# Substitutions in a minibinder against bacterial acylphosphatase

An arginine marks this site on bacterial acylphosphatase, standing near the start of a helix just past a glycine-rich loop. The design set against it is a helical minibinder of 83 residues.

Target sequence: MVENIKTYKVLLSGRVQGVGFRYFAESVAGKYSVKGYVKNTPVGKVEILCQGEEEEVVAFMDEVRKGPAFSVITGMVNQEVLDNKIYNSFEIKY

Starting binder sequence: SEEERREAERAITGMKLALRDDFDPRDVERMSKEELIERLRFLLEILSEFLRKYASFLSPEEFRNYTRIKEKVAEMLERVINQ

Predicted complex (target, then binder):
């Protein structure tokens, strides 16, 4: 693969569940052609896996940091994932 | 002002997303009673704030619709508490 595909796992803390964060992330992913998933964790956080061209993934993460209107983000931790799995869609996981 | 209008549009979009999130049956089925009570209380809180702060940016029909939604959420919360 010649393209510079990057994969990041993002963990968001704060008032991030019950505020439409997963639907917000899905919308942003569509805007930047980012693939992966978003889910609520059992401990009240939101987990995102985002994959795409580096410039698009960076733009995705920058916009996600804003959050939907009633969210309060107190922490955002991201780490590059080095496995070779390729995602073909962006999915909300339950 | 233009800034106020922009903030109101963001708040309207955010309220629609929160309502969709809080009533997704795939999540609701997995919530404990305590989790559902806390979620419904928070939703009432943000609906009340939303209506108070942004009423002037809603049509009369939109205002009535969100007021009706708030009333339904309050009724649902009461039912869950009494179960």
């Amino acid at each position: 693969m010649v393209e510079n595909i990057k994969t990041y796992k993002v963990l968001l803390s704060g008032r991030v569940q019950g505020v439409g964060f997963r639907y917000f992330a899905e919308s942003v992913a569509g805007k930047y052609s980012v693939k992966g998933y978003v889910k609520n964790t059992p401990v009240g956080k939101v987990e995102i896996l985002c994959q795409g061209e580096e410039e698009e993934v960076v733009a995705f993460m920058d916009e996600v940091r804003k959050g939907p209107a009633f969210s309060v983000i107190t922490g955002m931790v991201n780490q590059e994932v080095l496995d070779n799995k390729i995602y073909n869609s962006f999915e909300i996981k339950y | 002002s233009e800034e106020e209008r922009r903030e109101a549009e963001r708040a309207i979009t955010g309220m629609k997303l929160a309502l969709r999130d809080d009533f997704d049956p795939r999540d609701v089925e997995r919530m404990s009673k305590e989790e559902l009570i806390e979620r419904l209380r928070f939703l009432l809180e943000i609906l009340s704030e939303f209506l108070r702060k942004y009423a002037s940016f809603l049509s009369p029909e939109e205002f009535r619709n969100y007021t009706r939604i708030k009333e339904k959420v309050a009724e649902m919360l009461e039912r869950v508490i009494n179960q």

All structures and outcomes here come from computational predictions of the interface, not from measurements. Each candidate is made from the incumbent, the best design so far, and compared with it. Substituted positions always belong to the binder.

## 1. G to V at position 14

The predicted effect of G to V at position 14 on binding is strongly negative. The glycine, in helix 1, only grazes target V19, A69 and F70, and with valine the binder cannot be placed reliably. A branched side chain probably needs more room than this close approach allows. The starting design remains the incumbent.

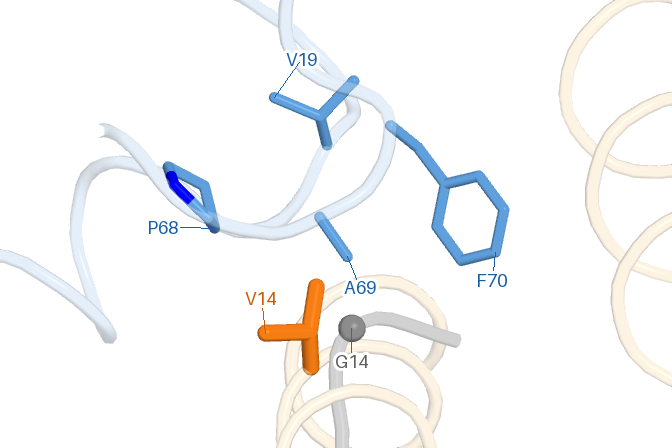
G to V at position 14, with the old side chain in gray, the new one in orange, and target V19, P68, A69 and F70 in blue. Each close-up shows one of several predicted models, with close polar atoms joined by dashes; the discussion ignores those that don't recur across predictions.

## 2. L to K at position 17 and D to L at position 21

The binder is modified by L to K at position 17 and D to L at position 21, and its predicted affinity falls sharply. In the incumbent's helix 1, L17 rests against target G20 and F24. Binder D21 hydrogen-bonds to the backbone of target G18, V19 and G20 and forms a salt bridge with target R22.

The candidate yields no trustworthy complex and is dropped. Placing a charge on a hydrophobic patch or removing the carboxylate could each be responsible.

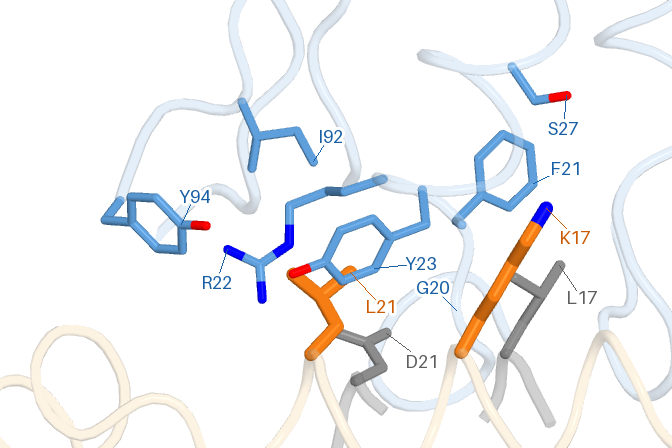
L to K at position 17 and D to L at position 21, near target G20, F21, R22 and Y23.

## 3. R to Y at position 10

R to Y at position 10 is predicted to leave the binder about as potent as the incumbent. In helix 1, the arginine hydrogen-bonds to the backbone of target K66 and G67 and touches A69. Tyrosine keeps the G67 bond and lies against target K66, P68 and A69. Added packing may offset the lost hydrogen bond, and the incumbent stays.

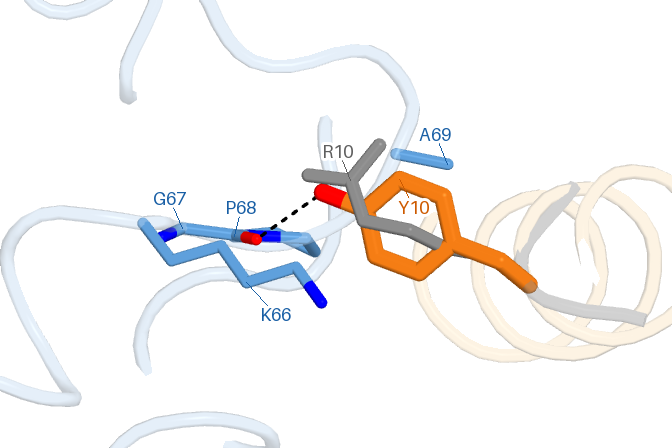
R to Y at position 10, beside target K66, G67, P68 and A69.

## 4. D to A at position 27

Given D to A at position 27, binding is expected to diminish. The aspartate in helix 2 forms a salt bridge with target R22, whereas alanine makes no lasting contact. The target arginine seems to benefit from this acidic partner even with binder D21 nearby. The aspartate is retained.

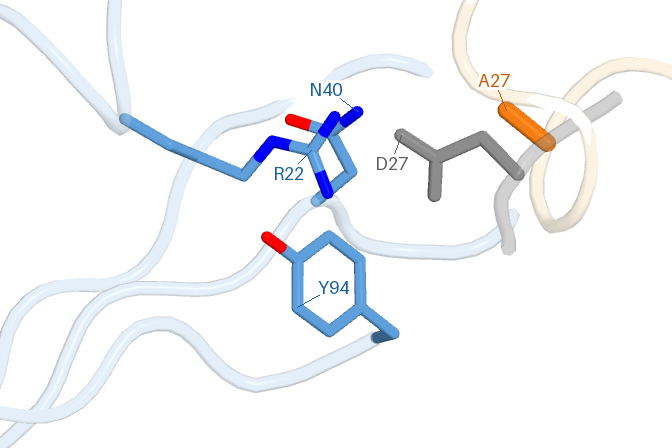
D to A at position 27, with target R22, N40 and Y94.

## 5. G to S at position 14 and F to R at position 42

The candidate carrying G to S at position 14 and F to R at position 42 is predicted to associate less readily than the incumbent. Serine fits against target P68, A69 and F70 and hydrogen-bonds to the A69 backbone. In helix 3, arginine keeps the phenylalanine's contact with target R15 but trades packing against V19 for a bond to the Q17 backbone. Binder L17 also gains contact with target Y23.

The new bonds may not repay the cost of burying polar groups, though neither substitution can be blamed alone. Both are discarded.

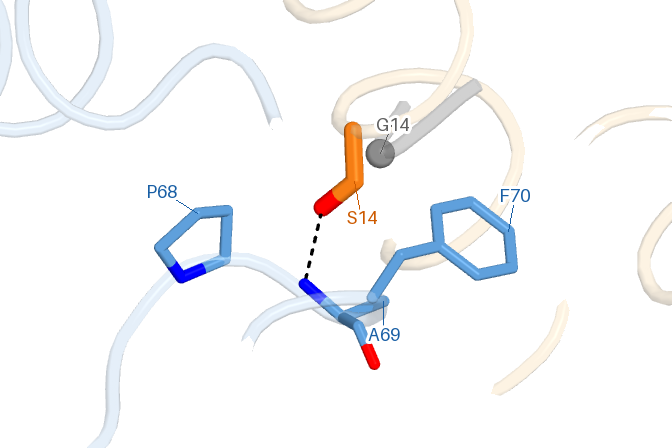
G to S at position 14, with target P68, A69 and F70.

## 6. D to F at position 27

D to F at position 27 is modeled here, and it appears to impair binding. The ring lies against target R22 and Y94, but the salt bridge is gone. Binder R39 gains a hydrogen bond to target Q17, while binder D21, D22 and D24 lose interactions with target V19, G18 and Y94, respectively. Together with the alanine result, this suggests that position 27 needs charge more than bulk. The incumbent stands.

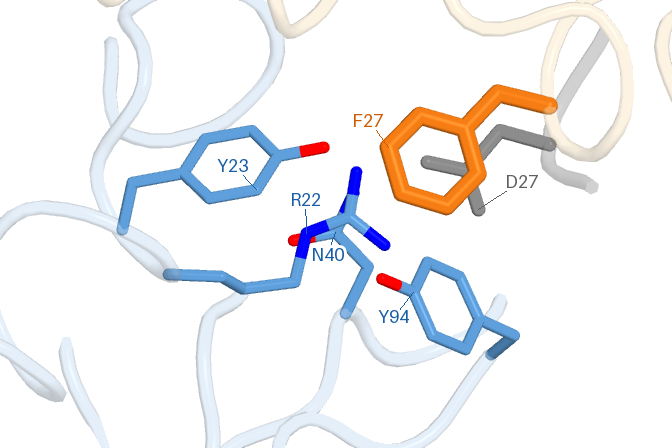
D to F at position 27, among target R22, Y23, N40 and Y94.

## 7. A to Q at position 18

The computed effect of A to Q at position 18 on binding is negative. Glutamine keeps the helix 1 alanine's contact with target V19 and adds a hydrogen bond to the G18 backbone. However, binder D21 loses its own bond to that glycine, and binder D22 and F50 lose contact with target G18 and F70, respectively. The longer side chain probably displaces its neighbors, and alanine is kept.

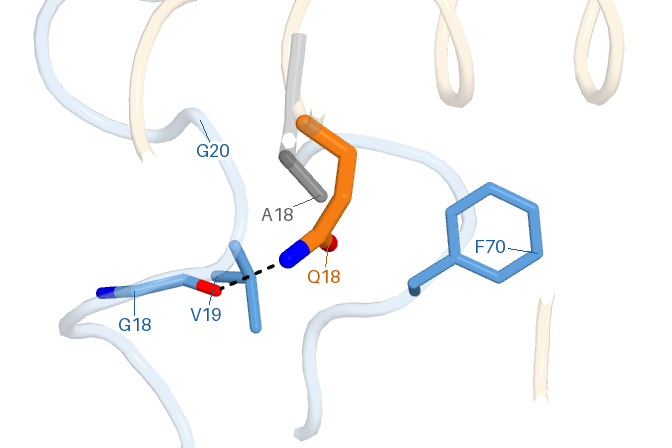
A to Q at position 18, beside target G18, V19, G20 and F70.

## 8. R to K at position 39

With R to K at position 39, the binder's predicted affinity falls. The arginine in helix 3 rests on target G18, which lysine hardly reaches. Since the charge is unchanged, the length or flat guanidinium group of arginine is probably what suits this loop. Lysine is not carried forward.

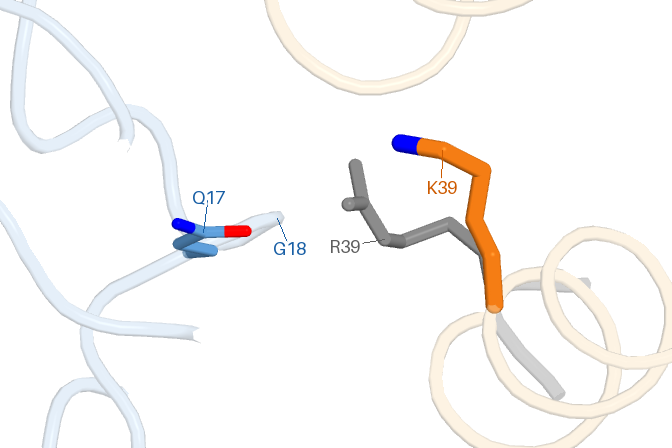
R to K at position 39, with target Q17 and G18.

## 9. D to E at position 21

D to E at position 21 is predicted to make the binder far more potent than the incumbent. Glutamate preserves the bonds to the backbone of target G18, V19 and G20, the packing against G18, G20 and Y23, and the salt bridge with R22. It also gains a hydrogen bond to N40, on a target strand, while binder D24 loses its bond to target Y94.

Backbone amides in a loop leading into a helix make a natural home for an anion, and the extra methylene plausibly seats the carboxylate there more comfortably. This candidate becomes the incumbent.

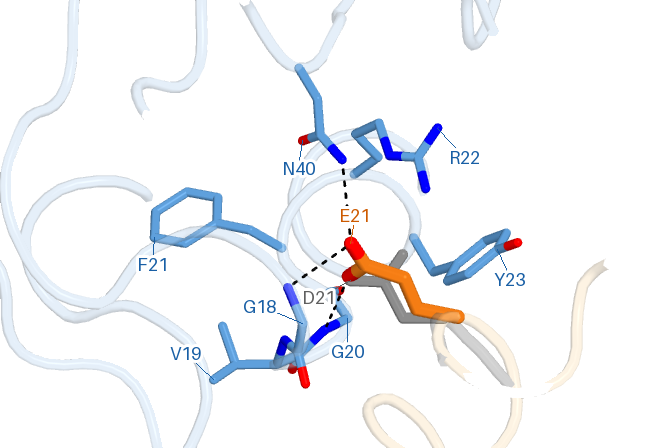
D to E at position 21, with target G18 through Y23 and N40.

## 10. R to Y at position 20

Given R to Y at position 20, much weaker binding is expected. The arginine in helix 1 lies against target Y23, but tyrosine finds no stable partner. Although binder D24 gains contact with target Y94, binder E21 loses its packing against target G18 and its bonds to the G18 and V19 backbone. Disturbance of the neighboring glutamate may explain the size of the loss. The incumbent stays.

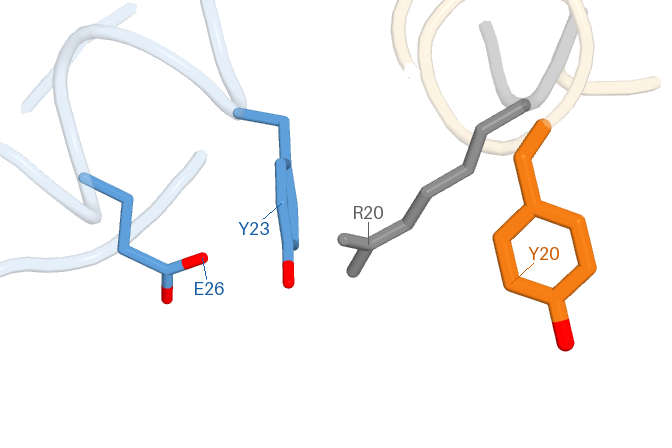
R to Y at position 20, near target Y23 and E26.

## 11. R to I at position 20 and D to E at position 24

The candidate with R to I at position 20 and D to E at position 24 is predicted to associate about as readily as the incumbent. Isoleucine maintains contact with target Y23. In the binder loop after helix 1, glutamate exchanges the aspartate's hydrogen bond to target Y23 for packing against Y94. Binder E21 gains a bond to the target F21 backbone, and binder D27 loses contact with target Y94.

Position 20 may need packing more than charge, although the substitutions could be offsetting each other. Neither is adopted.

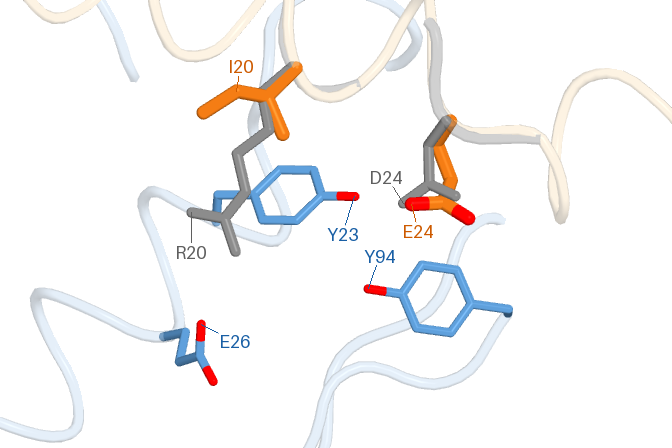
R to I at position 20 and D to E at position 24, with target Y23, E26 and Y94.

## 12. R to L at position 26 and I to V at position 46

Modeled together, R to L at position 26 and I to V at position 46 appear to impair binding. In helix 2, leucine still touches target Y94 but cannot supply the arginine's hydrogen bond. In helix 3, valine touches target F70, as isoleucine does. Binder D24 gains packing and a hydrogen bond with target Y94. The lost arginine bond or the smaller hydrophobic side chain could account for the decline, and both substitutions are dropped.

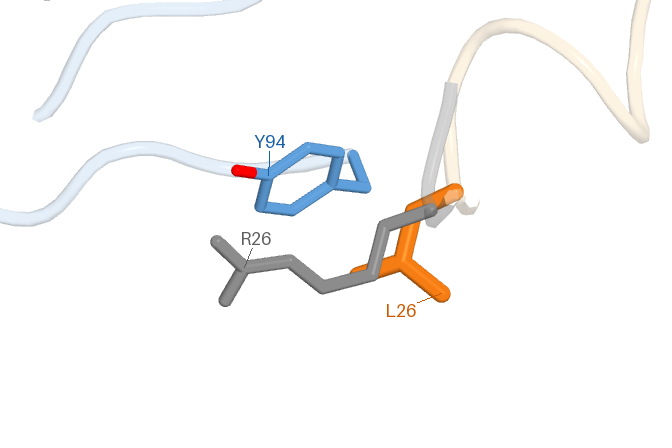
R to L at position 26, beside target Y94.

## 13. A to P at position 18

The predicted effect of A to P at position 18 is strongly negative. Alanine sits against target V19, while the proline candidate has no dependable bound arrangement. Proline lacks the amide hydrogen needed for helical bonding and probably distorts helix 1 a turn before binder E21. The incumbent is unchanged.

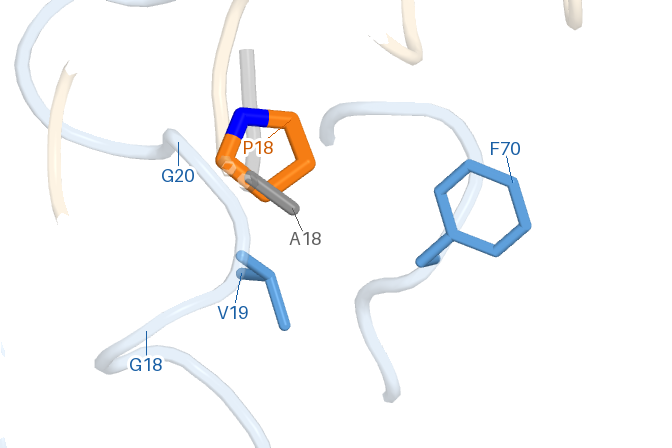
A to P at position 18, with target G18, V19, G20 and F70.

## 14. R to K at position 30

The binder is modified by R to K at position 30, and its predicted affinity holds about steady. The arginine in helix 2 only brushes target Y94, whereas lysine lies against it and bonds to its backbone. Binder D27 loses contact with the same tyrosine, so the changes may cancel. Arginine stays.

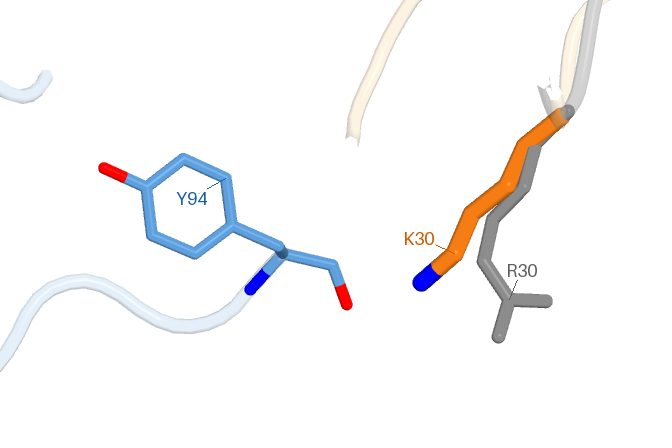
R to K at position 30, beside target Y94.

## 15. G to M at position 14 and F to W at position 50

G to M at position 14 with F to W at position 50 is predicted to make the binder far less potent. In the incumbent, the glycine lies close to target F70 and the helix 3 phenylalanine presses against it. With both enlarged, no reliable complex emerges. Crowding at position 14 would agree with the valine result, but tryptophan may contribute too. The candidate is set aside.

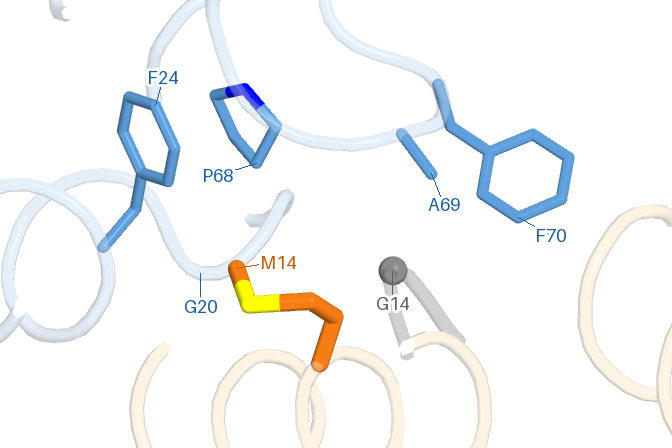
G to M at position 14, among target G20, F24, P68, A69 and F70.

## 16. R to Y at position 10 and F to M at position 42

Given R to Y at position 10 and F to M at position 42, binding is expected to improve. Tyrosine again gives up the bond to target K66, keeps the one to G67 and spreads over K66, P68 and A69. Methionine retains the phenylalanine's contact with target R15 and touches G18 in place of V19.

A flexible hydrophobic chain may follow this loop better than a rigid ring. Tyrosine alone is neutral on the starting design, but methionine is not tested alone, so the gain belongs to the pair. Both enter the incumbent.

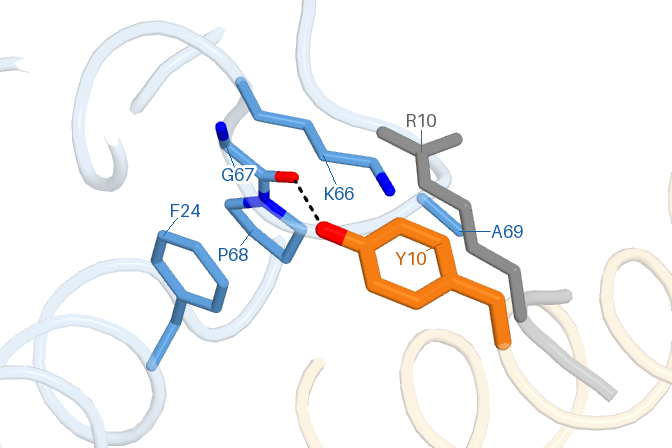
R to Y at position 10, with target F24 and K66 through A69.

## 17. R to A at position 39 and F to Y at position 50

The candidate bearing R to A at position 39 and F to Y at position 50 is predicted to associate far less readily. In this incumbent, the arginine hydrogen-bonds to target Q17 and lies against Q17 and G18, all of which alanine gives up. Tyrosine only skims target F70, where phenylalanine sits closely. Binder M15 and D22 lose contact with target F70 and G18, respectively, though binder Y10 gains a bond to the target A69 backbone.

The hold on both target loops seems to loosen, with each substitution's share unresolved. Neither is kept.

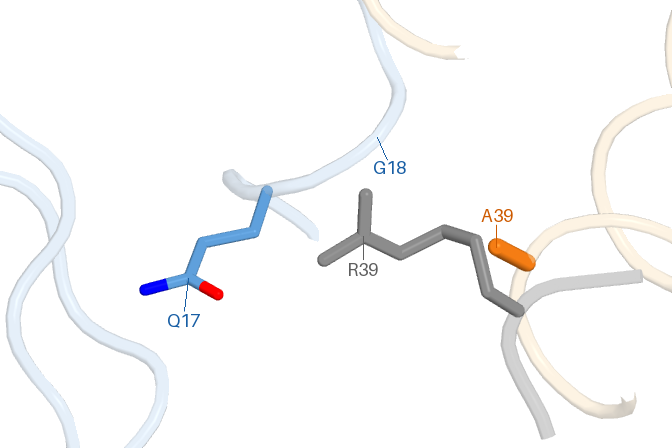
R to A at position 39, with target Q17 and G18.

## The final design

Candidate 16 is the best overall, with predicted binding far better than that of the start and a confidently modeled interface. It carries R to Y at position 10, D to E at position 21 and F to M at position 42.

Final binder sequence: SEEERREAEYAITGMKLALREDFDPRDVERMSKEELIERLRMLLEILSEFLRKYASFLSPEEFRNYTRIKEKVAEMLERVINQ

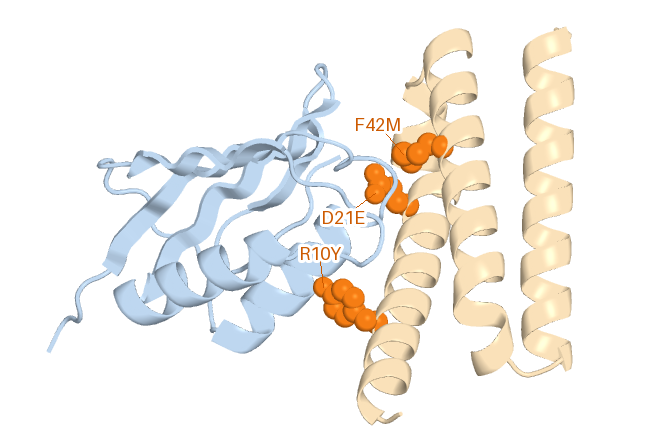
The whole final complex, with the target in pale blue, the binder in pale orange and the side chains that differ from the start as orange spheres.

## What this target wants from a binder

Above all, the predictions favor a glutamate at binder position 21, able to reach the backbone of target G18 through G20, along with R22 and N40. They also favor an aspartate at position 27 as a further partner for target R22, and an arginine at position 39 against target Q17 and G18.

Around this polar center, the favored design uses hydrophobic packing. Binder L17 covers target G20 and F24, and binder M15, I46 and F50 surround target F70, although these positions are not tested individually. Tyrosine at position 10 and methionine at position 42 are favored as a pair. Position 20 appears to need a side chain that stays against target Y23.

Where helix 1 runs closest to the target loops, the predictions favor small residues: glycine at position 14 and alanine at position 18. They argue against bulk at either position, proline at 18, tyrosine at 20 and removal of the acids facing target R22. A new hydrogen bond is not enough to improve predicted binding, especially when it comes at the expense of the carboxylate at position 21.